The binder covers a largely helical surface of a DUF4298 domain-containing protein from Neisseriaceae. Aromatic and methionine side chains line one end, an acidic loop lies beside them, and a long helix mixing leucines with basic residues runs to the other end.

Target: MMKNQQDEINRVQALYREWTQLLPQLQADLARYKRAANLVAQLEAFYTDGSYMALMEAEQQGAVFDTQTAGEYSILSEDAIFNALGDFRHITLQRLKSAVAALDSE

The starting design is an 83-residue minibinder that lays two helices across this surface: SSSSRKRLEKLELRMAILKEMDADLDQLAAIVSKLVKNAKSSSSGGDDEDSAATSKELLKKILEKADKIEEEAEEYQEMLKAV

Computed backbone of the complex, before any changes:
């Protein structure tokens, strides 16, 4: 019966519609990921090139810095940037593993 | 002071951890580069079954290395708690 074929078409058409809605979101997510990679690279440079150490030592000696914008942790805290680097590594590895899984299923 | 020395020791440990994790990520990137090279070579060649099998093996190595890196990251977090 043509009804069973129409039911199959309806099901696949719904899948395709969902895909067309997801595609631009995946493209935007990739752009945000690339921006995050650039930001994290700059944080890593600050954290590892001596800049963080110098500011941390100045704060310990009494310098006062305004590092608490609404909702952010202080960049001079013991672990804020270190944890950001770890979080980004985790996100990167999860994205890589997901991509590999998609390729391997073929 | 004792507090300042402890803070410096923790910072030095974090820097050492970052260097080890960067080296691990470099090793992972090298495996990914081999996969890319293999894909480019097979697109020009006619004998694709050996290349396809090599690509599958490289994909498995990538997954295994990524999992190992995540396990090491967890171990480093435990190490930082002990300091």
């Amino acid at each position: 019966m043509m009804k069973n074929q129409q039911d199959e078409i309806n099901r696949v058409q719904a899948l395709y519609r969902e895909w067309t809605q997801l595609l631009p979101q995946l493209q935007a997510d990739l752009a945000r990921y690339k921006r995050a990679a650039n930001l994290v690279a700059q944080l890593e440079a600050f954290y590892t090139d001596g800049s963080y150490m110098a500011l941390m030592e100045a704060e310990q000696q009494g310098a006062v810095f305004d590092t608490q914008t609404a909702g952010e942790y202080s960049i001079l805290s013991e672990d804020a940037i270190f944890n950001a680097l770890g979080d980004f590594r985790h996100i990167t590895l999860q994205r890589l593993k997901s991509a590999v899984a998609a390729l391997d299923s073929e | 002071s004792s507090s300042s020395r402890k803070r410096l020791e923790k910072l030095e440990l974090r820097m050492a951890i970052l260097k080890e994790m960067d080296a691990d990520l470099d090793q992972l990137a090298a495996i990914v580069s081999k996969l890319v090279k293999n894909a480019k070579s097979s697109s020009s060649g006619g004998d694709d079954e050996d290349s396809a099998a090599t690509s599958k093996e490289l994909l498995k190595k990538i997954l295994e290395k990524a999992d190992k890196i995540e396990e090491e990251a967890e171990e480093y977090q435990e190490m930082l708690k002990a300091v």

All structures and binding outcomes here are computed, not measured. Each step mutates the baseline, the best design so far, and is compared with it. Mutated residues always belong to the binder.

Problem: How would you describe the impact of L11F + L80A on binding?

Solution: Negligible, the prediction suggests. In helix 1, Phe11 keeps leucine's hydrophobic contacts with target Tyr47, Tyr52 and Met53 but loses Met56. In helix 2, Ala80 still reaches target Phe82. Neither mutation is kept.

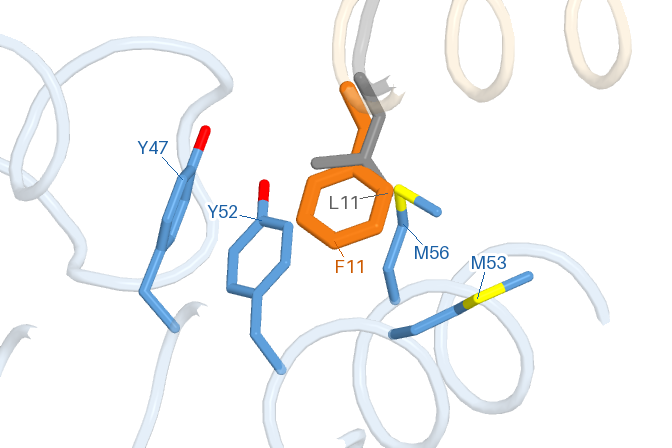
L11F with target Tyr47, Tyr52, Met53 and Met56 (old side chain gray, new orange, target residues blue). Each close-up shows one of several predicted models, with close polar atoms joined by dashes; the text counts only contacts that most of the models share.

Problem: How does K10S + E70K alter the interaction between binder and target?

Solution: The predicted interaction is greatly diminished. Ser10 in helix 1 loses lysine's salt bridge to target Glu78. In helix 2, Glu70 hydrogen-bonds to target His90 and rests against Leu93, whereas Lys70 only grazes His90 and Gln94. Either loss could be responsible.

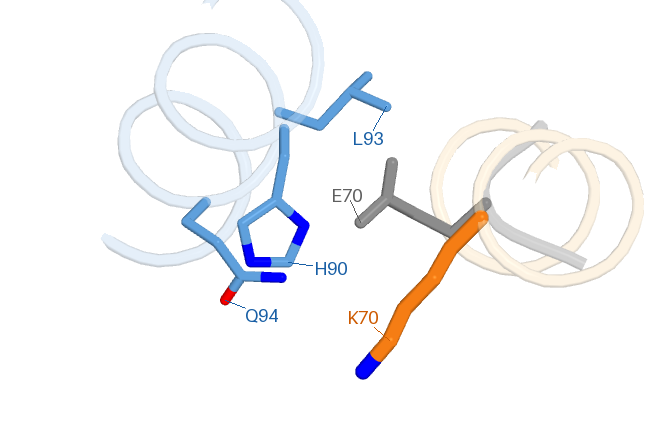
E70K with target His90, Leu93 and Gln94.

Problem: Is binding lower or higher after R7L + E70H?

Solution: Much lower, as modelled. Leu7 in helix 1 still touches target Met56 and Gln60 but cannot make arginine's hydrogen bond to the Leu76 backbone. His70 merely brushes target His90. Both positions give up polar anchoring, which plausibly explains the drop.

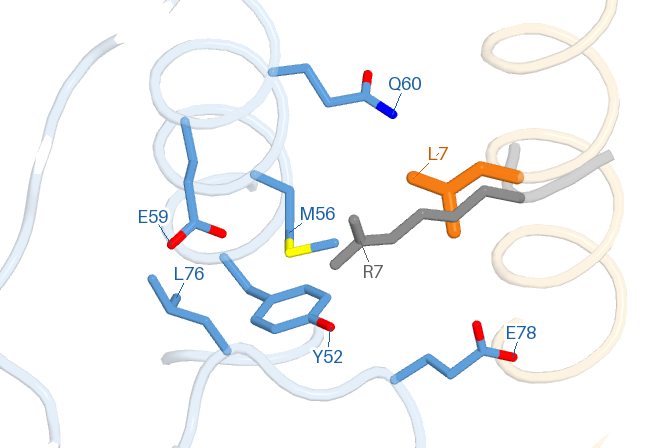
R7L with target Met56, Gln60 and Leu76.

Problem: Would M21D + A73L bind more weakly than the baseline, or more strongly?

Solution: Far more weakly, by prediction. Asp21 in helix 1 retains methionine's contact with target Arg89 and adds a salt bridge, while Leu73, like alanine, hardly meets the target. The contacts do not explain the decline, though stripping water from aspartate may be costly.

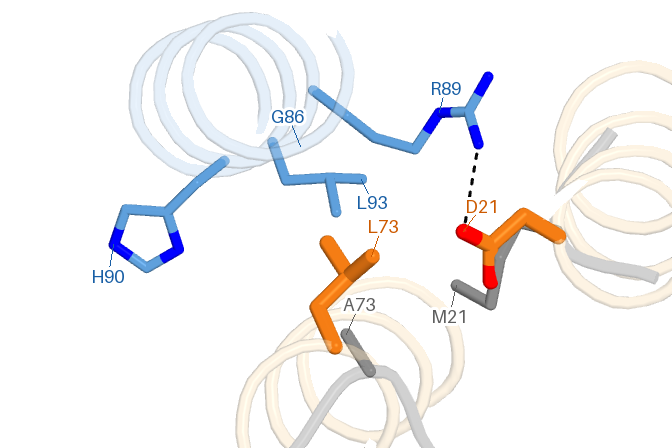
M21D + A73L with target Gly86, Arg89, His90 and Leu93.

Problem: What impact does D67Y + E70I have on binding?

Solution: Strongly negative, the prediction says. In helix 2, Tyr67 leans against target Lys97 without aspartate's salt bridge. Ile70 keeps target Leu93 but loses the His90 hydrogen bond. Nonpolar contact seems a poor substitute for these acids.

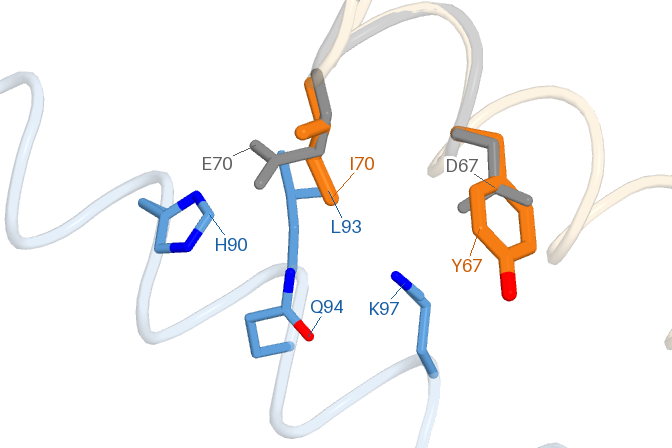
D67Y + E70I with target His90, Leu93 and Lys97.

Problem: How does R14Y + L80V alter the interaction?

Solution: The predicted interaction is essentially unaltered, so the baseline stands. Tyr14 in helix 1 still lies against target Glu78 and Phe82, trading arginine's Glu78 salt bridge for a hydrogen bond to Asp79. Val80 loses Phe82. New salt bridges from binder Arg7 and Lys10 to the acidic loop may compensate.

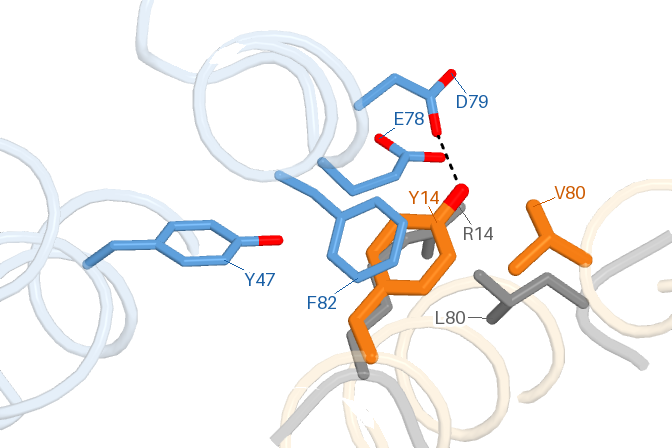
R14Y + L80V with target Glu78, Asp79 and Phe82.

Problem: Is binding lower or higher after M21R + I62T?

Solution: Much lower, as computed. Replacing methionine with Arg21 adds a backbone hydrogen bond to target Arg89 but brings like charges together. Thr62 in helix 2 still meets target Leu96, with less hydrophobic surface than isoleucine. Repulsion and poorer burial could both contribute.

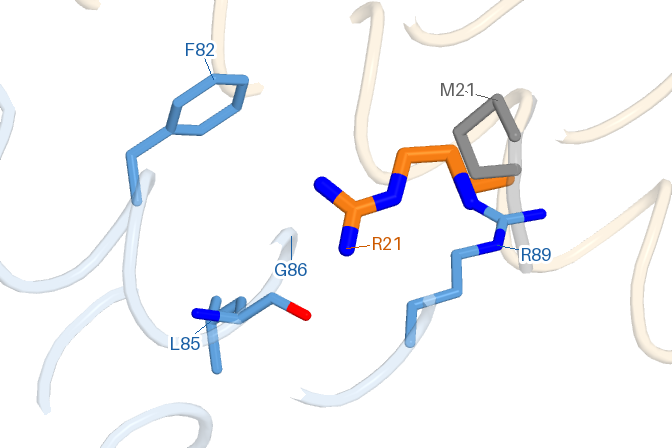
M21R with target Phe82, Leu85 and Arg89.

Problem: Would K6R + L59M bind more weakly than the baseline, or more strongly?

Solution: More strongly, by prediction, and it becomes the baseline. Neither lysine nor arginine at position 6 in helix 1 holds a steady target contact. Met59 in helix 2 meets target Val100, Leu103 and Asp104, as leucine does. Elsewhere, binder Val32 reaches target Leu96, and binder Glu70 pairs with Lys97. Flexible methionine may let the helices settle better, but neither mutation is tested alone.

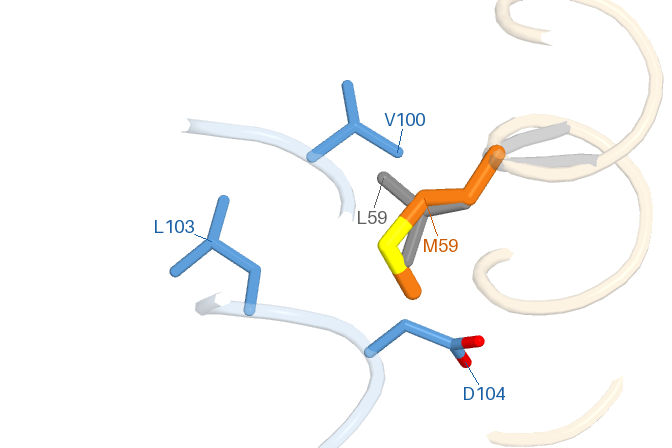
L59M with target Val100, Leu103 and Asp104.

Problem: How would you describe the impact of I62L + E70Q?

Solution: Strongly negative, in the model. Leu62 adds target Val100 to its Leu96 contact, though binder Val32 loses Leu96. Gln70 keeps target Leu93, but loses the His90 hydrogen bond and reduces the Lys97 salt bridge to a hydrogen bond. Since glutamine resembles glutamate in shape, the missing charge is a likely culprit.

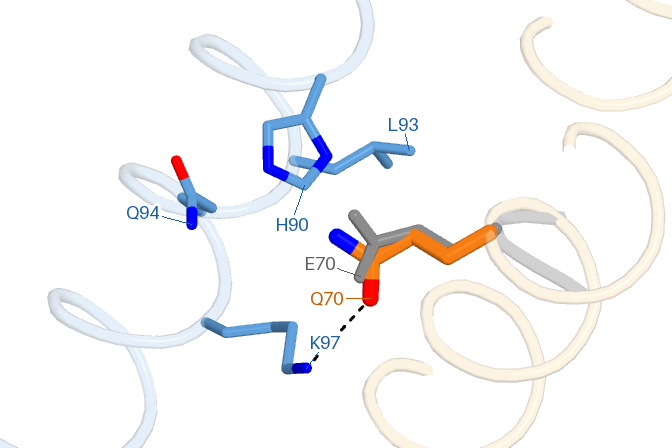
E70Q with target His90, Leu93 and Lys97.

Problem: How does V32I + L63V alter the interaction?

Solution: The predicted interaction hardly changes, and neither mutation is kept. Ile32 in helix 1 preserves valine's contact with target Leu96. The shorter Val63 in helix 2 keeps target Val100 but loses Lys97, as does binder Glu70. These modest hydrophobic swaps appear tolerated.

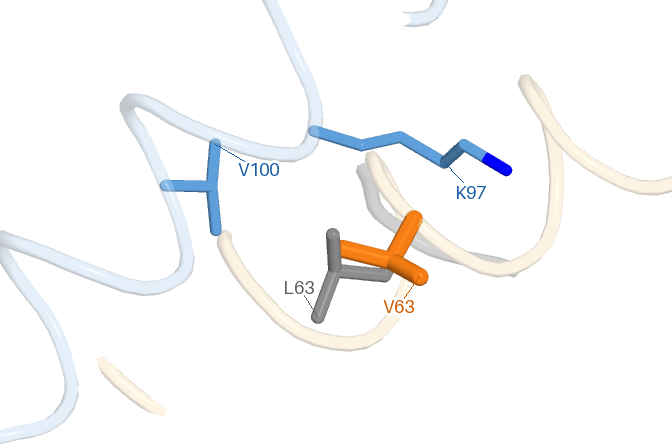
L63V with target Lys97 and Val100.

Problem: Is binding lower or higher after S4L + L25Y?

Solution: Neither; the prediction is essentially the same, and the baseline stays. In helix 1, Ser4 only skims target Gln60, whereas Leu4 rests against Glu57 and Gln60. Tyr25 keeps leucine's contact with target Arg89 and hydrogen-bonds to its backbone. Losses elsewhere, including binder Glu70's bond to His90, may offset these gains.

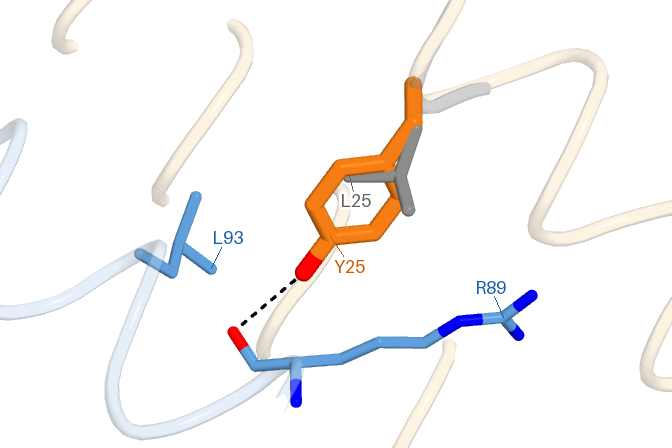
L25Y with target Arg89 and Leu93.

Problem: Would R14W + D67W bind more weakly than the baseline, or more strongly?

Solution: Far more weakly, by prediction. In the baseline, Arg14 lies against target Glu78 and Phe82, and Asp67 pairs with target Lys97. The mutant cannot be placed reliably on the target, so its contacts are unknown. Tryptophan may be too bulky at either site.

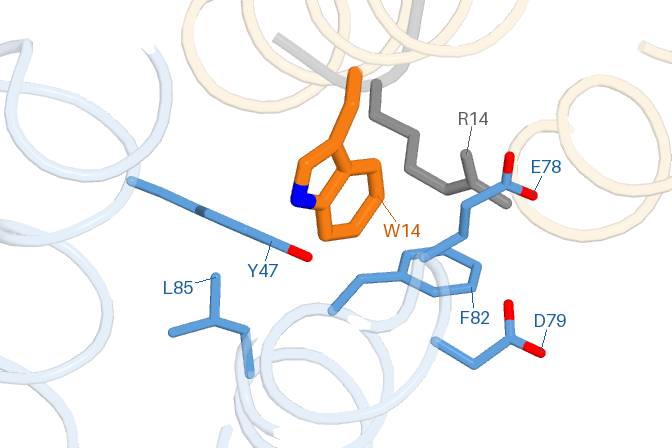
R14W with target Glu78, Asp79 and Phe82.

Problem: What impact does L11F + R14Q have on binding?

Solution: Positive, as predicted, making this the new baseline. Phe11 covers target Tyr47, Tyr52, Met53 and Met56, like leucine. Gln14 keeps arginine's Phe82 contact and adds hydrogen bonds to target Tyr47, Asp79 and the Glu78 backbone. Binder Arg7 also gains a salt bridge to Glu59. L11F brings no gain alongside L80A, so glutamine's bonds are an appealing explanation, but the pair may act together.

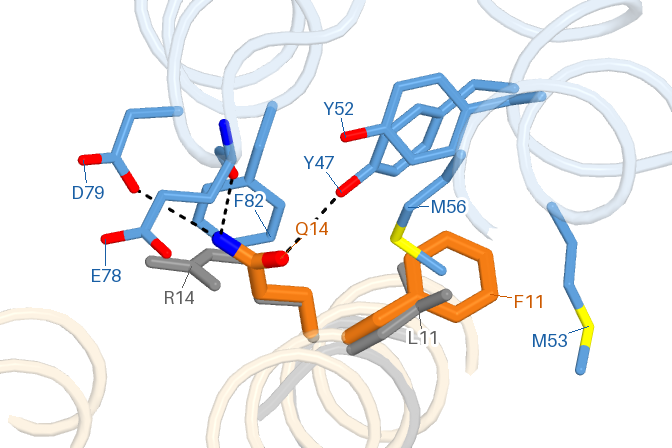
L11F + R14Q with target Tyr47, Tyr52, Met53, Met56, Glu78, Asp79 and Phe82.

Problem: How does S4L + Q14K alter the interaction?

Solution: The predicted interaction stays about level, so both mutations are dropped. Leu4 again reaches target Glu57 and Gln60. Lys14 keeps Phe82 and the Glu78 backbone bond, loses Tyr47 and forms a salt bridge with Asp79. Binder Arg7 and Lys10 lose salt bridges, perhaps cancelling any benefit.

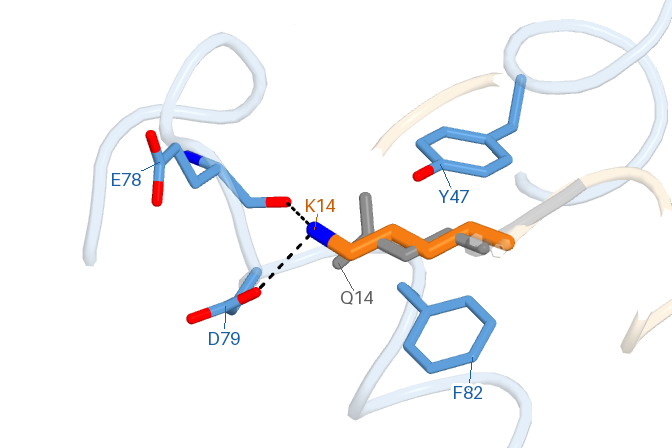
Q14K with target Tyr47, Glu78, Asp79 and Phe82.

Problem: Is binding lower or higher after L8Y + E70R?

Solution: Lower, as modelled. Tyr8 in helix 1 settles against target Met53, Met56 and Glu57, where leucine makes little contact. Arg70 forfeits glutamate's bonds to target His90, Gln94 and Lys97, and puts positive charge near that lysine. The charge reversal probably outweighs the added packing.

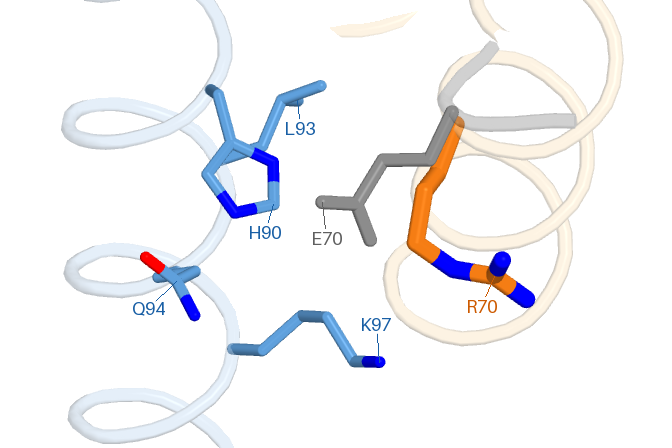
E70R with target His90, Gln94 and Lys97.

Problem: Would R7P + I69L bind more weakly than the baseline, or more strongly?

Solution: More weakly, by prediction. Pro7 loses arginine's contact with target Met56, its Glu59 salt bridge and its Leu76 backbone bond, and may distort helix 1. Leu69 in helix 2 meets target Leu93 as isoleucine does, making proline the likelier cause.

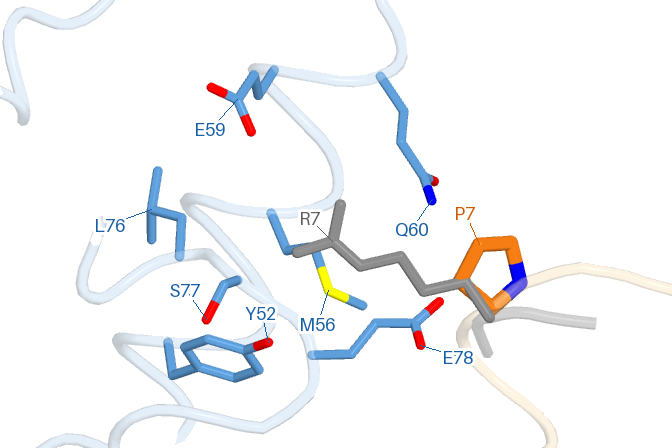
R7P with target Met56, Glu59 and Leu76.

The best design overall carries K6R + L11F + R14Q + L59M and is predicted to bind better than the start, with a confidently modelled interface: SSSSRRRLEKFELQMAILKEMDADLDQLAAIVSKLVKNAKSSSSGGDDEDSAATSKELMKKILEKADKIEEEAEEYQEMLKAV

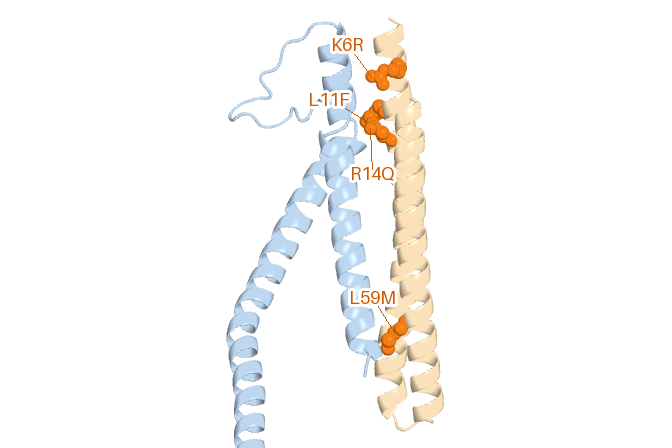
The final complex, with the target pale blue, the binder pale orange and the mutated side chains as orange spheres.

On binder helix 1, the predictions favor a large hydrophobic residue at position 11 against the target's tyrosines and methionines, with Met15, Ile17 and Leu18 covering the patch around target Tyr47 and Phe82. Arg7 anchors to target Glu59 and Leu76, while Lys10 and, in the final model, Arg6 pair with the acidic loop. Position 14 suits a hydrogen-bonding side chain, with glutamine or lysine appearing in the best-ranked designs.

On helix 2, they favor hydrophobic residues at 59, 62, 63 and 69 along target Leu93, Leu96, Val100 and Leu103, and acids at 67 and 70 facing His90 and Lys97. Every variant replacing Glu70 fares worse, making it the most consistent lesson, although each carries a second mutation. With the same caveat, the predictions argue against losing Arg7, putting either charge at position 21, or placing tryptophans at 14 and 67.